Heavy-chain and light-chain changes in an antibody Fv against an L7Ae/L30e-family protein

A glutamate sits at the centre of this site, on a helix of the target, and several binder side chains converge on it. The target is a ribosomal L7Ae/L30e/S12e/Gadd45 family protein from the DPANN group, and the binder is an antibody Fv, a paired heavy-chain and light-chain variable domain. The structures and the binding outcomes below are all computed, so each effect is a prediction and not a measurement.

Target sequence: MAKKLKELNTETELTGLKTEVQHGTIIVGGERVLKLLRVKGLEKVYLAQNCPARLRSDVEHHAKLAGVPVVQLQQTNEELGVFCKKNFFVSVLGTQGA

Starting binder sequence: VH: EVQLQQSGAELVRPGALVKLSCKASGFTSTSLIIHWVKQRPEQGLELIGWISFLFEDAIYDPKFQDKASITADTSSNTAYLQLSSLTSEDTAVYYCARSIDNPLAYWGQGTTLTVSS VL: DIKMTQSPSSMSASLGESVTITCKASRDVEDQVSWYQQKPWKSPKTLIYYASNLFDGVPSRFSGSGSGQDYSLTISSLESDDTATYYCLQHMYAPMTFGSGTKLELK

Predicted starting complex, target first:
């Protein structure tokens, strides 16, 4: 039951991101996300299940200061790399407002 | 228990195409990630790429983008590595490996590919 | 790409001794290092993950340590079955990269 609920919730969040990935408007990577958080340039931030601890702490800290919600995904950074069509692990994603 | 069973040894001629398989057992999840790794004789290990069974899509190291095609059959938990335009440089042992919380946690037994005239 | 400089490339040691193999990353990899054992004609097996965690079923005479750019694998109380090649792997930055290996032989 809990696994199915997590999978459904994750599927909904990733489905909402698919268009932005396809159009290249999604912000990929911790460095870019942290930069944009400092200037309040993001609407929402997403973390991989296995996001490295230091990066997670930095992103969570700056997102809190910027008033930006952080979503914990169930996918690993390897799975998110595939999702984003990147040949690297994707631990952090961000979306910008309309 | 996690097991990765790879297909048998292959002896092929240059220019041919080969498809290697890696069947994962003890899994029921669509969250399976399989990496393919190349090891030439007396040489180190090179990552070829990986596939997500969840997204049914693969990512490649740039060195292998024109050489390798990685696919999966999610109904049988089997990943495939297809190698094209084979040369003597492709003679190697090819491993599949499964990631869990840490990458490349469990490894298959390897498949020996020999490319010979 | 992150270079993993592994040393020594080979070594000989006697039963019961303790040996240390090192890997130096070209950048800080934040403990994202795994260690593998590959016995002759066999596939690699995981020994250590996240720099210092012992993988399930691995004898406690294997241990990992390090941080930042510098990591090591220590094998205590060597047994003849430890004859193998040992590899480090960094997985902080894609592409993941292996060390060149350390061939350990028991006298």
């Amino acid at each position: 039951m809990a696994k199915k609920l997590k999978e459904l919730n994750t599927e909904t969040e990733l489905t909402g991101l698919k268009t932005e990935v396809q159009h290249g408007t999604i912000i990929v990577g911790g460095e870019r996300v942290l930069k944009l958080l400092r200037v309040k340039g993001l609407e929402k931030v997403y973390l991989a299940q296995n996001c490295p601890a230091r990066l997670r702490s930095d992103v969570e800290h700056h997102a809190k200061l910027a008033g930006v919600p952080v979503v914990q995904l169930q996918q690993t950074n390897e799975e998110l790399g595939v999702f984003c069509k990147k040949n690297f692990f994707v631990s952090v994603l961000g979306t910008q407002g309309a | 228990e996690v097991q990765l069973q790879q297909s048998g040894a292959e002896l092929v001629r240059p220019g041919a195409l080969v498809k290697l398989s890696c069947k994962a057992s003890g899994f029921t999840s669509t969250s399976l990630i399989i990496h393919w790794v190349k090891q030439r004789p007396e040489q180190g290990l090179e990552l070829i790429g990986w596939i997500s069974f969840l997204f049914e899509d693969a990512i490649y190291d740039p060195k292998f983008q024109d050489k390798a095609s990685i696919t999966a059959d999610t109904s049988s938990n089997t990943a495939y590595l297809q190698l094209s335009s084979l040369t003597s440089e492709d003679t190697a042992v090819y491993y599949c490996a499964r990631s869990i919380d840490n990458p490349l946690a469990y490894w298959g037994q390897g498949t020996t590919l020999t490319v010979s005239s | 790409d992150i270079k993993m400089t592994q040393s020594p490339s080979s070594m000989s040691a006697s039963l019961g001794e303790s040996v240390t193999i090192t890997c130096k990353a070209s950048r800080d990899v934040e403990d994202q290092v795994s260690w593998y054992q590959q016995k002759p004609w066999k596939s690699p097996k995981t020994l250590i993950y996240y720099a210092s965690n012992l993988f399930d079923g691995v004898p406690s005479r294997f241990s990992g340590s390090g941080s930042g750019q510098d990591y090591s694998l220590t094998i205590s109380s060597l047994e003849s079955d430890d004859t193998a090649t040992y590899y480090c792997l960094q997985h902080m930055y894609a592409p993941m990269t292996f060390g060149s290996g350390t061939k350990l032989e028991l006298k």

Numbering runs sequentially along each chain and follows no antibody scheme. The central glutamate is target E78. In the starting model, heavy-chain H35 and S99 hydrogen-bond to it, heavy-chain W50 hydrogen-bonds to its backbone, and heavy-chain I33 packs against it and target E79. Around this acidic centre lies a greasy surface, target V82, F83, F88 and F89, which meets heavy-chain W50, F55 and I59 and light-chain A94 and M96. Basic target residues flank it: K85 pairs with heavy-chain D57, and R54 lies against light-chain E30. In each step, the template is the best predicted binder so far.

1. The first step makes the heavy-chain change S29Y in CDR-H1. S29 has no steady contact with the target. The variant is a far poorer predicted binder, and the template stays as it was. The model no longer settles on a trustworthy arrangement, so no contacts can be assigned to Y29. One inference is that the much larger tyrosine is hard to accommodate here.

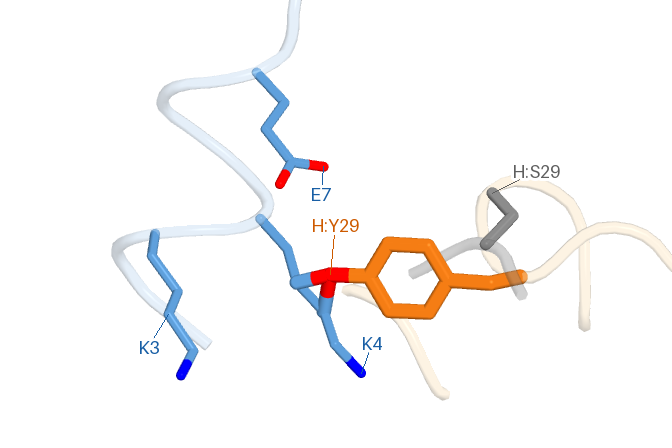
Close-up of heavy-chain S29Y with target K3, K4 and E7; the old side chain is gray, the new one orange and the target residues blue. In every panel, a dashed line is a polar contact in that particular model; the text goes by what most predictions agree on, which may be fewer bonds.

2. Next comes the light-chain change H91M in CDR-L3. H91 makes only marginal contact with target F89. Predicted affinity rises, and M91 is carried into the template. M91 itself touches F89 as lightly as H91 did. The gains lie elsewhere: heavy-chain D101 hydrogen-bonds to target Q49, heavy-chain P103 packs on E78, and light-chain Q32 packs on P52. Nothing at position 91 itself explains the result.

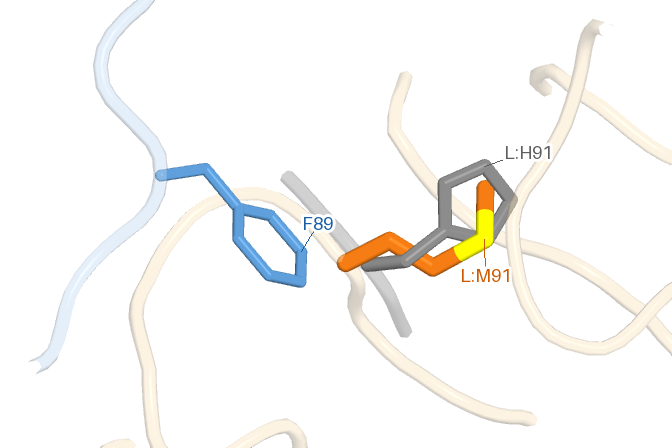
Close-up of light-chain H91M beside target F89.

3. This step applies the heavy-chain change P103V in CDR-H3, where P103 packs on target E78. The variant is predicted to bind more tightly than the template, and V103 is kept. V103 has no steady target contact of its own. Heavy-chain N102 now hydrogen-bonds to target N50 and N77, and light-chain E30 forms a salt bridge with R54, while the D101 bond to Q49 and the Q32 packing on P52 disappear. Losing proline's rigid ring may let the loop settle differently, though this is only an inference.

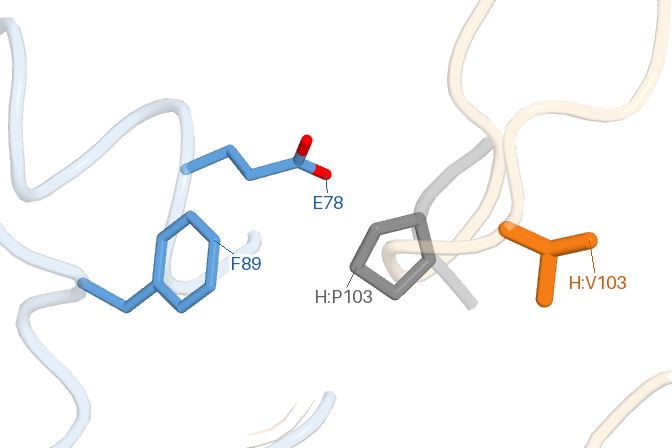
Close-up of heavy-chain P103V with target E78 and F89.

4. The heavy-chain change L54Y falls in CDR-H2, where L54 lightly touches target Q75 and E79. Predicted affinity is about level with the template, which is retained with L54. Y54 reaches further, to target E11 and L14 as well as Q75 and E79, but all these contacts are slight. Heavy-chain W50 also gains packing on N87. The larger side chain seems to find little extra to hold.

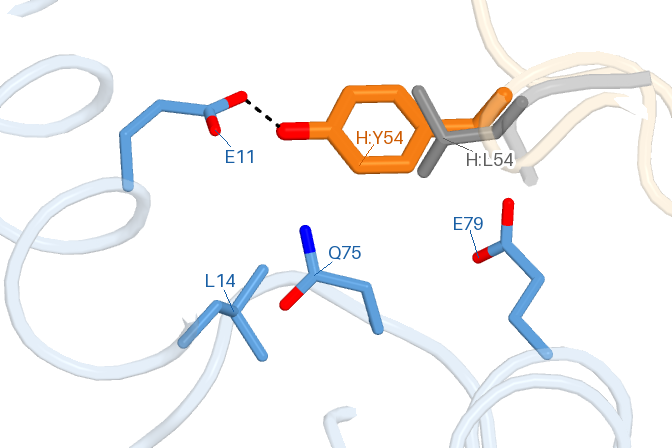
Close-up of heavy-chain L54Y with target E11, L14, Q75 and E79.

5. In CDR-L3, the light-chain change M96K replaces a methionine that packs on target F89. This is a better predicted binder, and K96 joins the template. The lysine still packs on F89 and adds a salt bridge with target E78. The likely reason is charge: a positive side chain suits the acidic centre of the site, and its aliphatic portion can still lie against the phenylalanine.

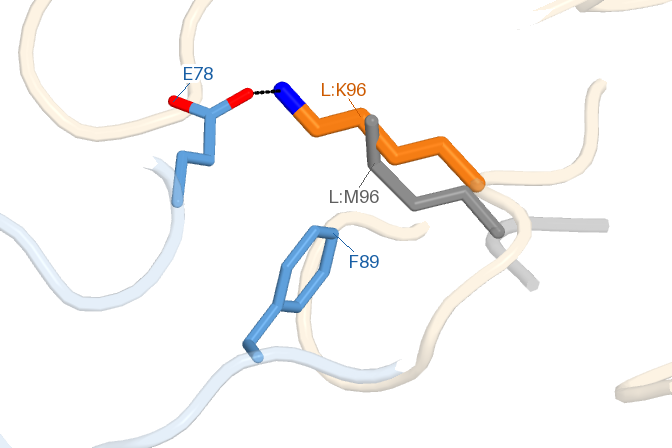
Close-up of light-chain M96K with target E78 and F89.

6. Two changes arrive together: heavy-chain S31L in CDR-H1 and light-chain E30R in CDR-L1. S31 only grazes target E79, whereas E30 packs on target R54 and forms a salt bridge with it. The pair is predicted to bind far more weakly, so neither is kept. No dependable arrangement emerges for either new residue. Placing an arginine opposite R54 would set like charges together, a plausible contributor, but the two changes are not separated.

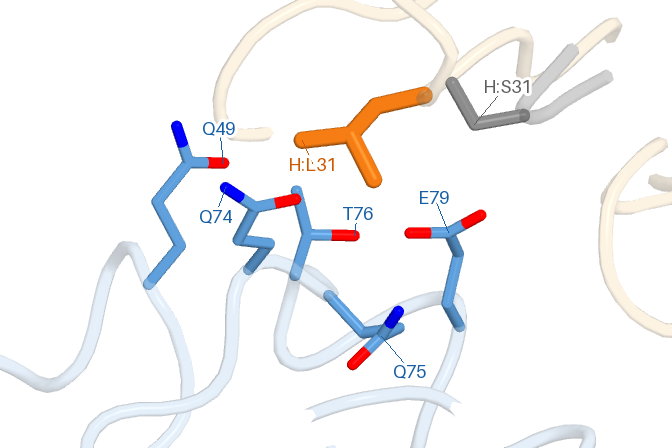
Close-up of heavy-chain S31L with target Q49, Q74, Q75, T76 and E79.

7. The heavy-chain change S31R is made alone, again replacing a serine that barely reaches target E79. Compared with the template, the variant is a poorer predicted binder, and S31 remains. Yet R31 gains a salt bridge with target E79 and a hydrogen bond to the backbone of Q74. These contacts look favourable by charge and polarity, so they do not explain the fall.

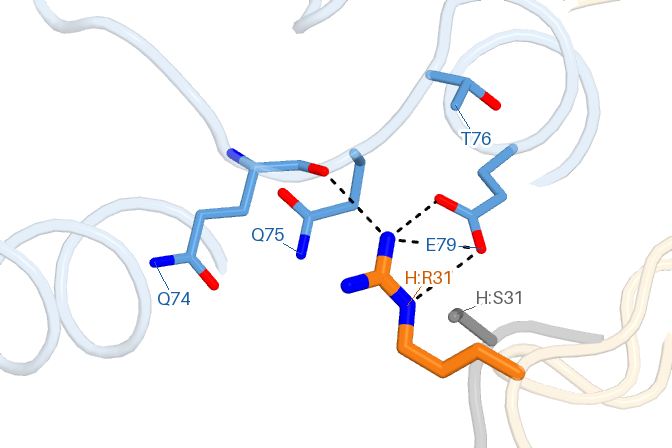
Close-up of heavy-chain S31R with target Q74, Q75, T76 and E79.

8. Heavy-chain D57S, in CDR-H2, removes an aspartate that packs on target V82 and forms a salt bridge with K85. Predicted binding is essentially unchanged, and the template keeps D57. S57 retains only a light touch on V82, and the salt bridge is gone. By inference, this charge pair contributes little overall in the model.

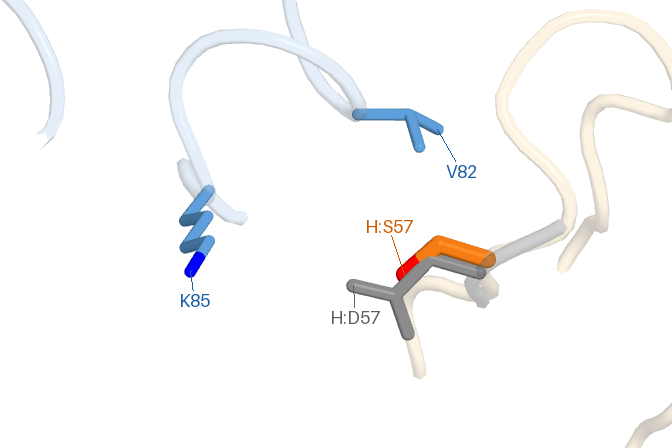
Close-up of heavy-chain D57S with target V82 and K85.

9. A paired step combines heavy-chain I33L in CDR-H1 with heavy-chain D101G in CDR-H3. I33 packs on target E78 and E79, and D101 hydrogen-bonds to target Q49. The outcome is roughly equal to the template, which stands with I33 and D101. L33 packs on the same two glutamates, as might be expected from a side chain of the same size and greasy character. G101 loses the hydrogen bond and merely brushes target T76. Since the changes come together, a small effect of one could be hidden by the other.

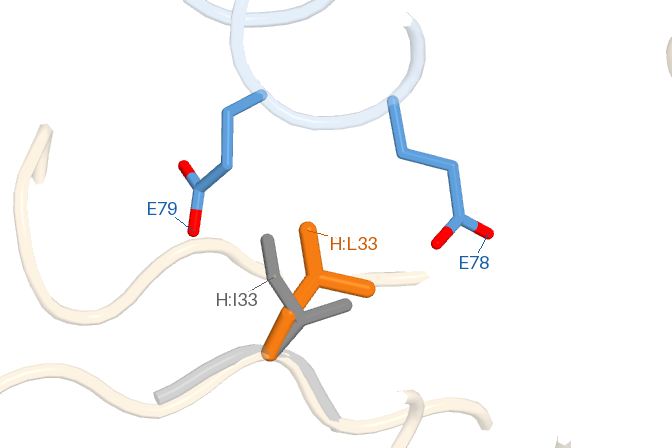
Close-up of heavy-chain I33L with target E78 and E79, the old binder laid onto the new pose.

10. Heavy-chain S31R returns, now joined by light-chain M91H, which restores the starting residue at that position. In the template, S31 grazes target E79 and M91 grazes target F89. Together the changes give a better predicted binder, and both R31 and H91 enter the template. R31 again forms a salt bridge with E79 and hydrogen-bonds to the backbone of Q74, while H91 still only skims F89. R31 alone was predicted to be poorer, so the gain depends on the combination; the contacts do not show why.

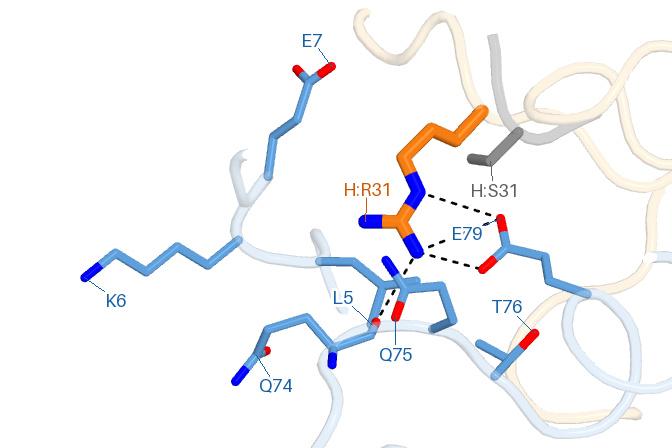
Close-up of heavy-chain S31R with target L5, K6, E7, Q74, Q75, T76 and E79.

11. Heavy-chain L54G strips the side chain from the CDR-H2 position that lightly touches target Q75 and E79. Predicted affinity barely moves, and L54 stays in the template. G54 makes no steady contact, although the backbone of heavy-chain N102 gains a hydrogen bond to target E78. The L54 side chain appears to contribute little, in keeping with its slight contacts.

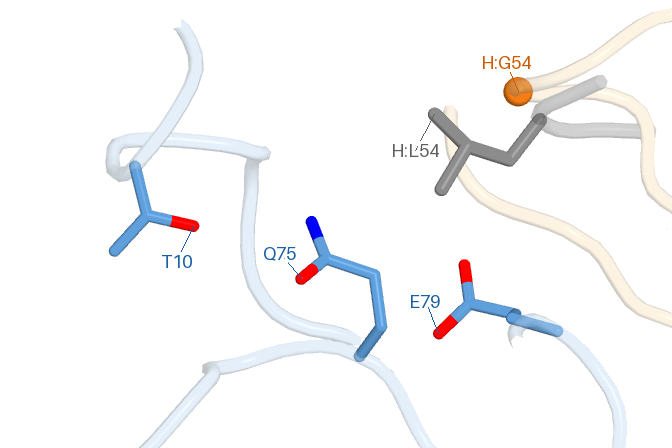
Close-up of heavy-chain L54G with target T10, Q75 and E79.

12. The heavy-chain change S99D affects a CDR-H3 serine that hydrogen-bonds to target E78. Predicted affinity falls, and S99 is retained. D99 places a negative charge close to the negative E78. Heavy-chain I33 loses its packing on E78, and W50 loses its hydrogen bond to that residue's backbone. Repulsion between like charges is the probable reason.

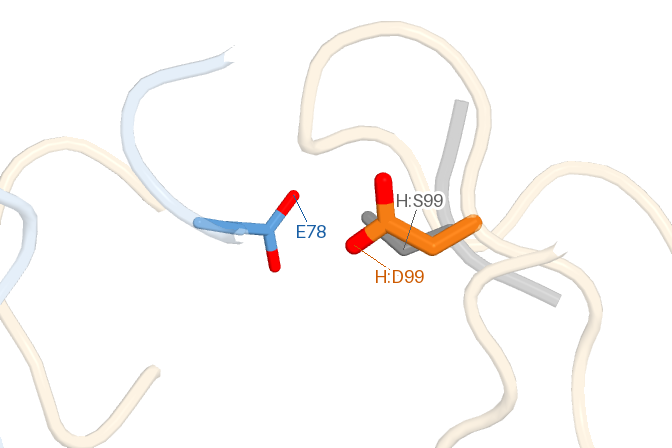
Close-up of heavy-chain S99D with target E78.

13. Light-chain E30Y replaces the CDR-L1 glutamate that both packs on target R54 and forms a salt bridge with it. The variant is predicted to bind more weakly, leaving E30 in the template. Y30 still packs on R54 but carries no charge to pair with it. Loss of that salt bridge is the likely cause.

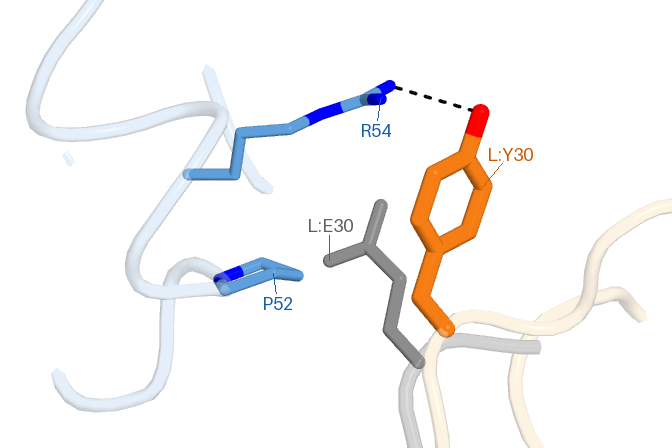
Close-up of light-chain E30Y with target P52 and R54.

14. Light-chain Y93F removes a single hydroxyl in CDR-L3, from a tyrosine that lightly touches target F89. The result is on a par with the template, which keeps Y93. F93 makes the same faint contact. The hydroxyl seems dispensable, since the aromatic ring is preserved.

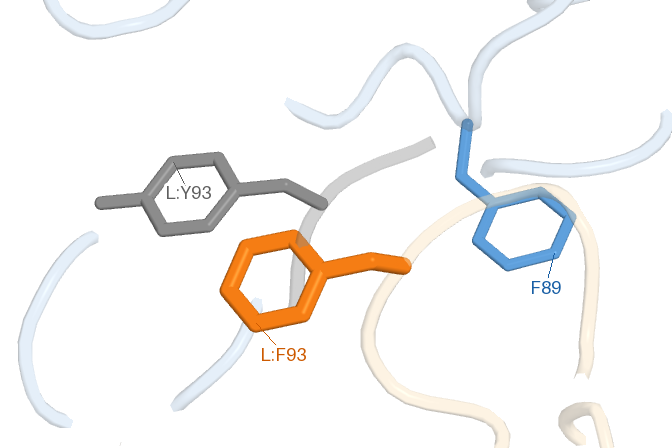
Close-up of light-chain Y93F with target F89.

15. Two heavy-chain changes are combined: S52T in CDR-H2 and N102H in CDR-H3. S52 packs on target V82; N102 hydrogen-bonds to target N50 and N77 and packs on E78. The double variant is a far poorer predicted binder, and both original residues stay. T52 packs on E79 and V82. H102 keeps the bond to N77, loses the one to N50, packs on E78 and F89, and gains a backbone hydrogen bond to E78. Meanwhile W50 loses its hydrogen bond to the E78 backbone and its packing on V82, and I59 loses its packing on K85. The added bulk may disturb these neighbours, but which change matters more is unknown.

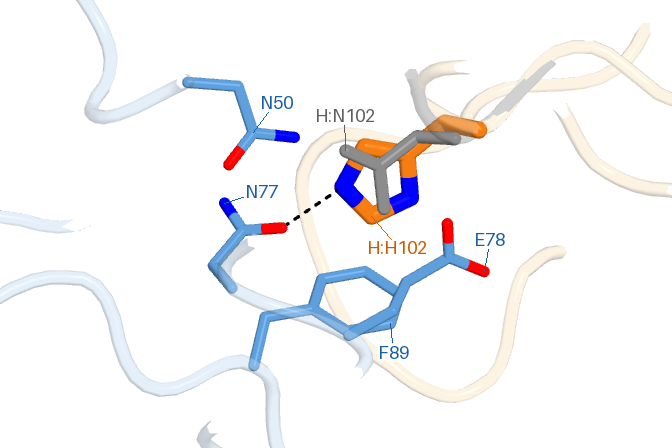
Close-up of heavy-chain N102H with target N50, N77, E78 and F89, the old binder laid onto the new pose.

16. The light-chain change F55V lies in CDR-L2, at a residue with no steady target contact. Predicted affinity is about the same, and the template is unchanged. V55 makes no steady contact either, which fits a position outside the working interface.

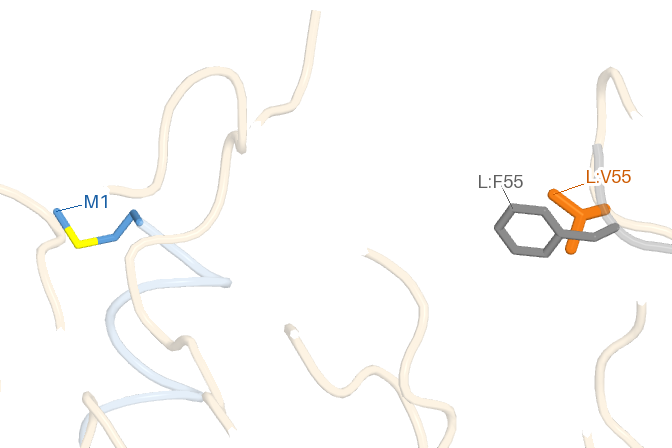
Close-up of light-chain F55V with target M1.

The best predicted binder is therefore the template from step 10. It differs from the starting binder by heavy-chain S31R and P103V and light-chain M96K, with light-chain H91 back in place, and it is predicted to bind far more tightly than the start.

Final binder sequence: VH: EVQLQQSGAELVRPGALVKLSCKASGFTSTRLIIHWVKQRPEQGLELIGWISFLFEDAIYDPKFQDKASITADTSSNTAYLQLSSLTSEDTAVYYCARSIDNVLAYWGQGTTLTVSS VL: DIKMTQSPSSMSASLGESVTITCKASRDVEDQVSWYQQKPWKSPKTLIYYASNLFDGVPSRFSGSGSGQDYSLTISSLESDDTATYYCLQHMYAPKTFGSGTKLELK

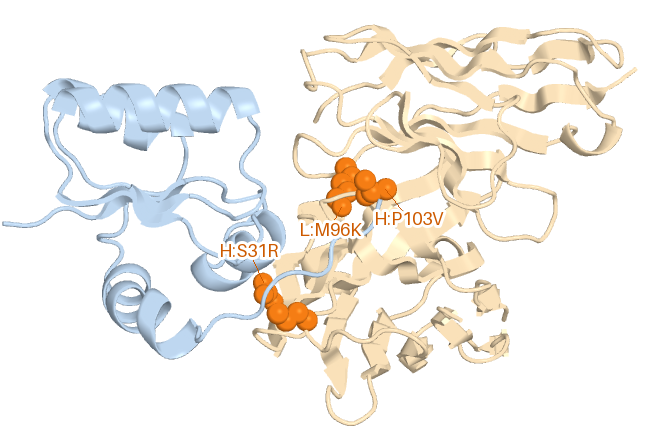
The whole final complex, with the target pale blue, the binder pale orange and the side chains that differ from the start shown as orange spheres.

What this target wants, as far as the predictions favor it, is a binder built around E78. Heavy-chain H35, S99 and W50 supply polar contacts there, and light-chain K96 adds a positive charge while packing on F89. At heavy-chain 99, a small polar serine is favored over an acid. Light-chain 30 favors a negative residue facing R54: tyrosine is predicted to be poorer, and arginine fails in a pair that leaves its own share uncertain.

The greasy patch around V82, F83 and F89 calls for hydrophobic side chains, met by heavy-chain W50, F55 and I59, none of which was varied. Heavy-chain 33 appears to accept either isoleucine or leucine, though leucine was tried only alongside another change. Valine is favored over proline at heavy-chain 103, apparently through its effect on neighbouring residues.

Arginine at heavy-chain 31 is favored only together with light-chain H91; alongside M91 it is predicted to be poorer. Heavy-chain 54 and 57 and light-chain 55 and 93 tolerate the changes tried, so they offer little leverage. The predictions advise against tyrosine at heavy-chain 29, extra negative charge beside E78, and the combined S52T and N102H changes. A new contact is not enough by itself: the surrounding contacts must survive too.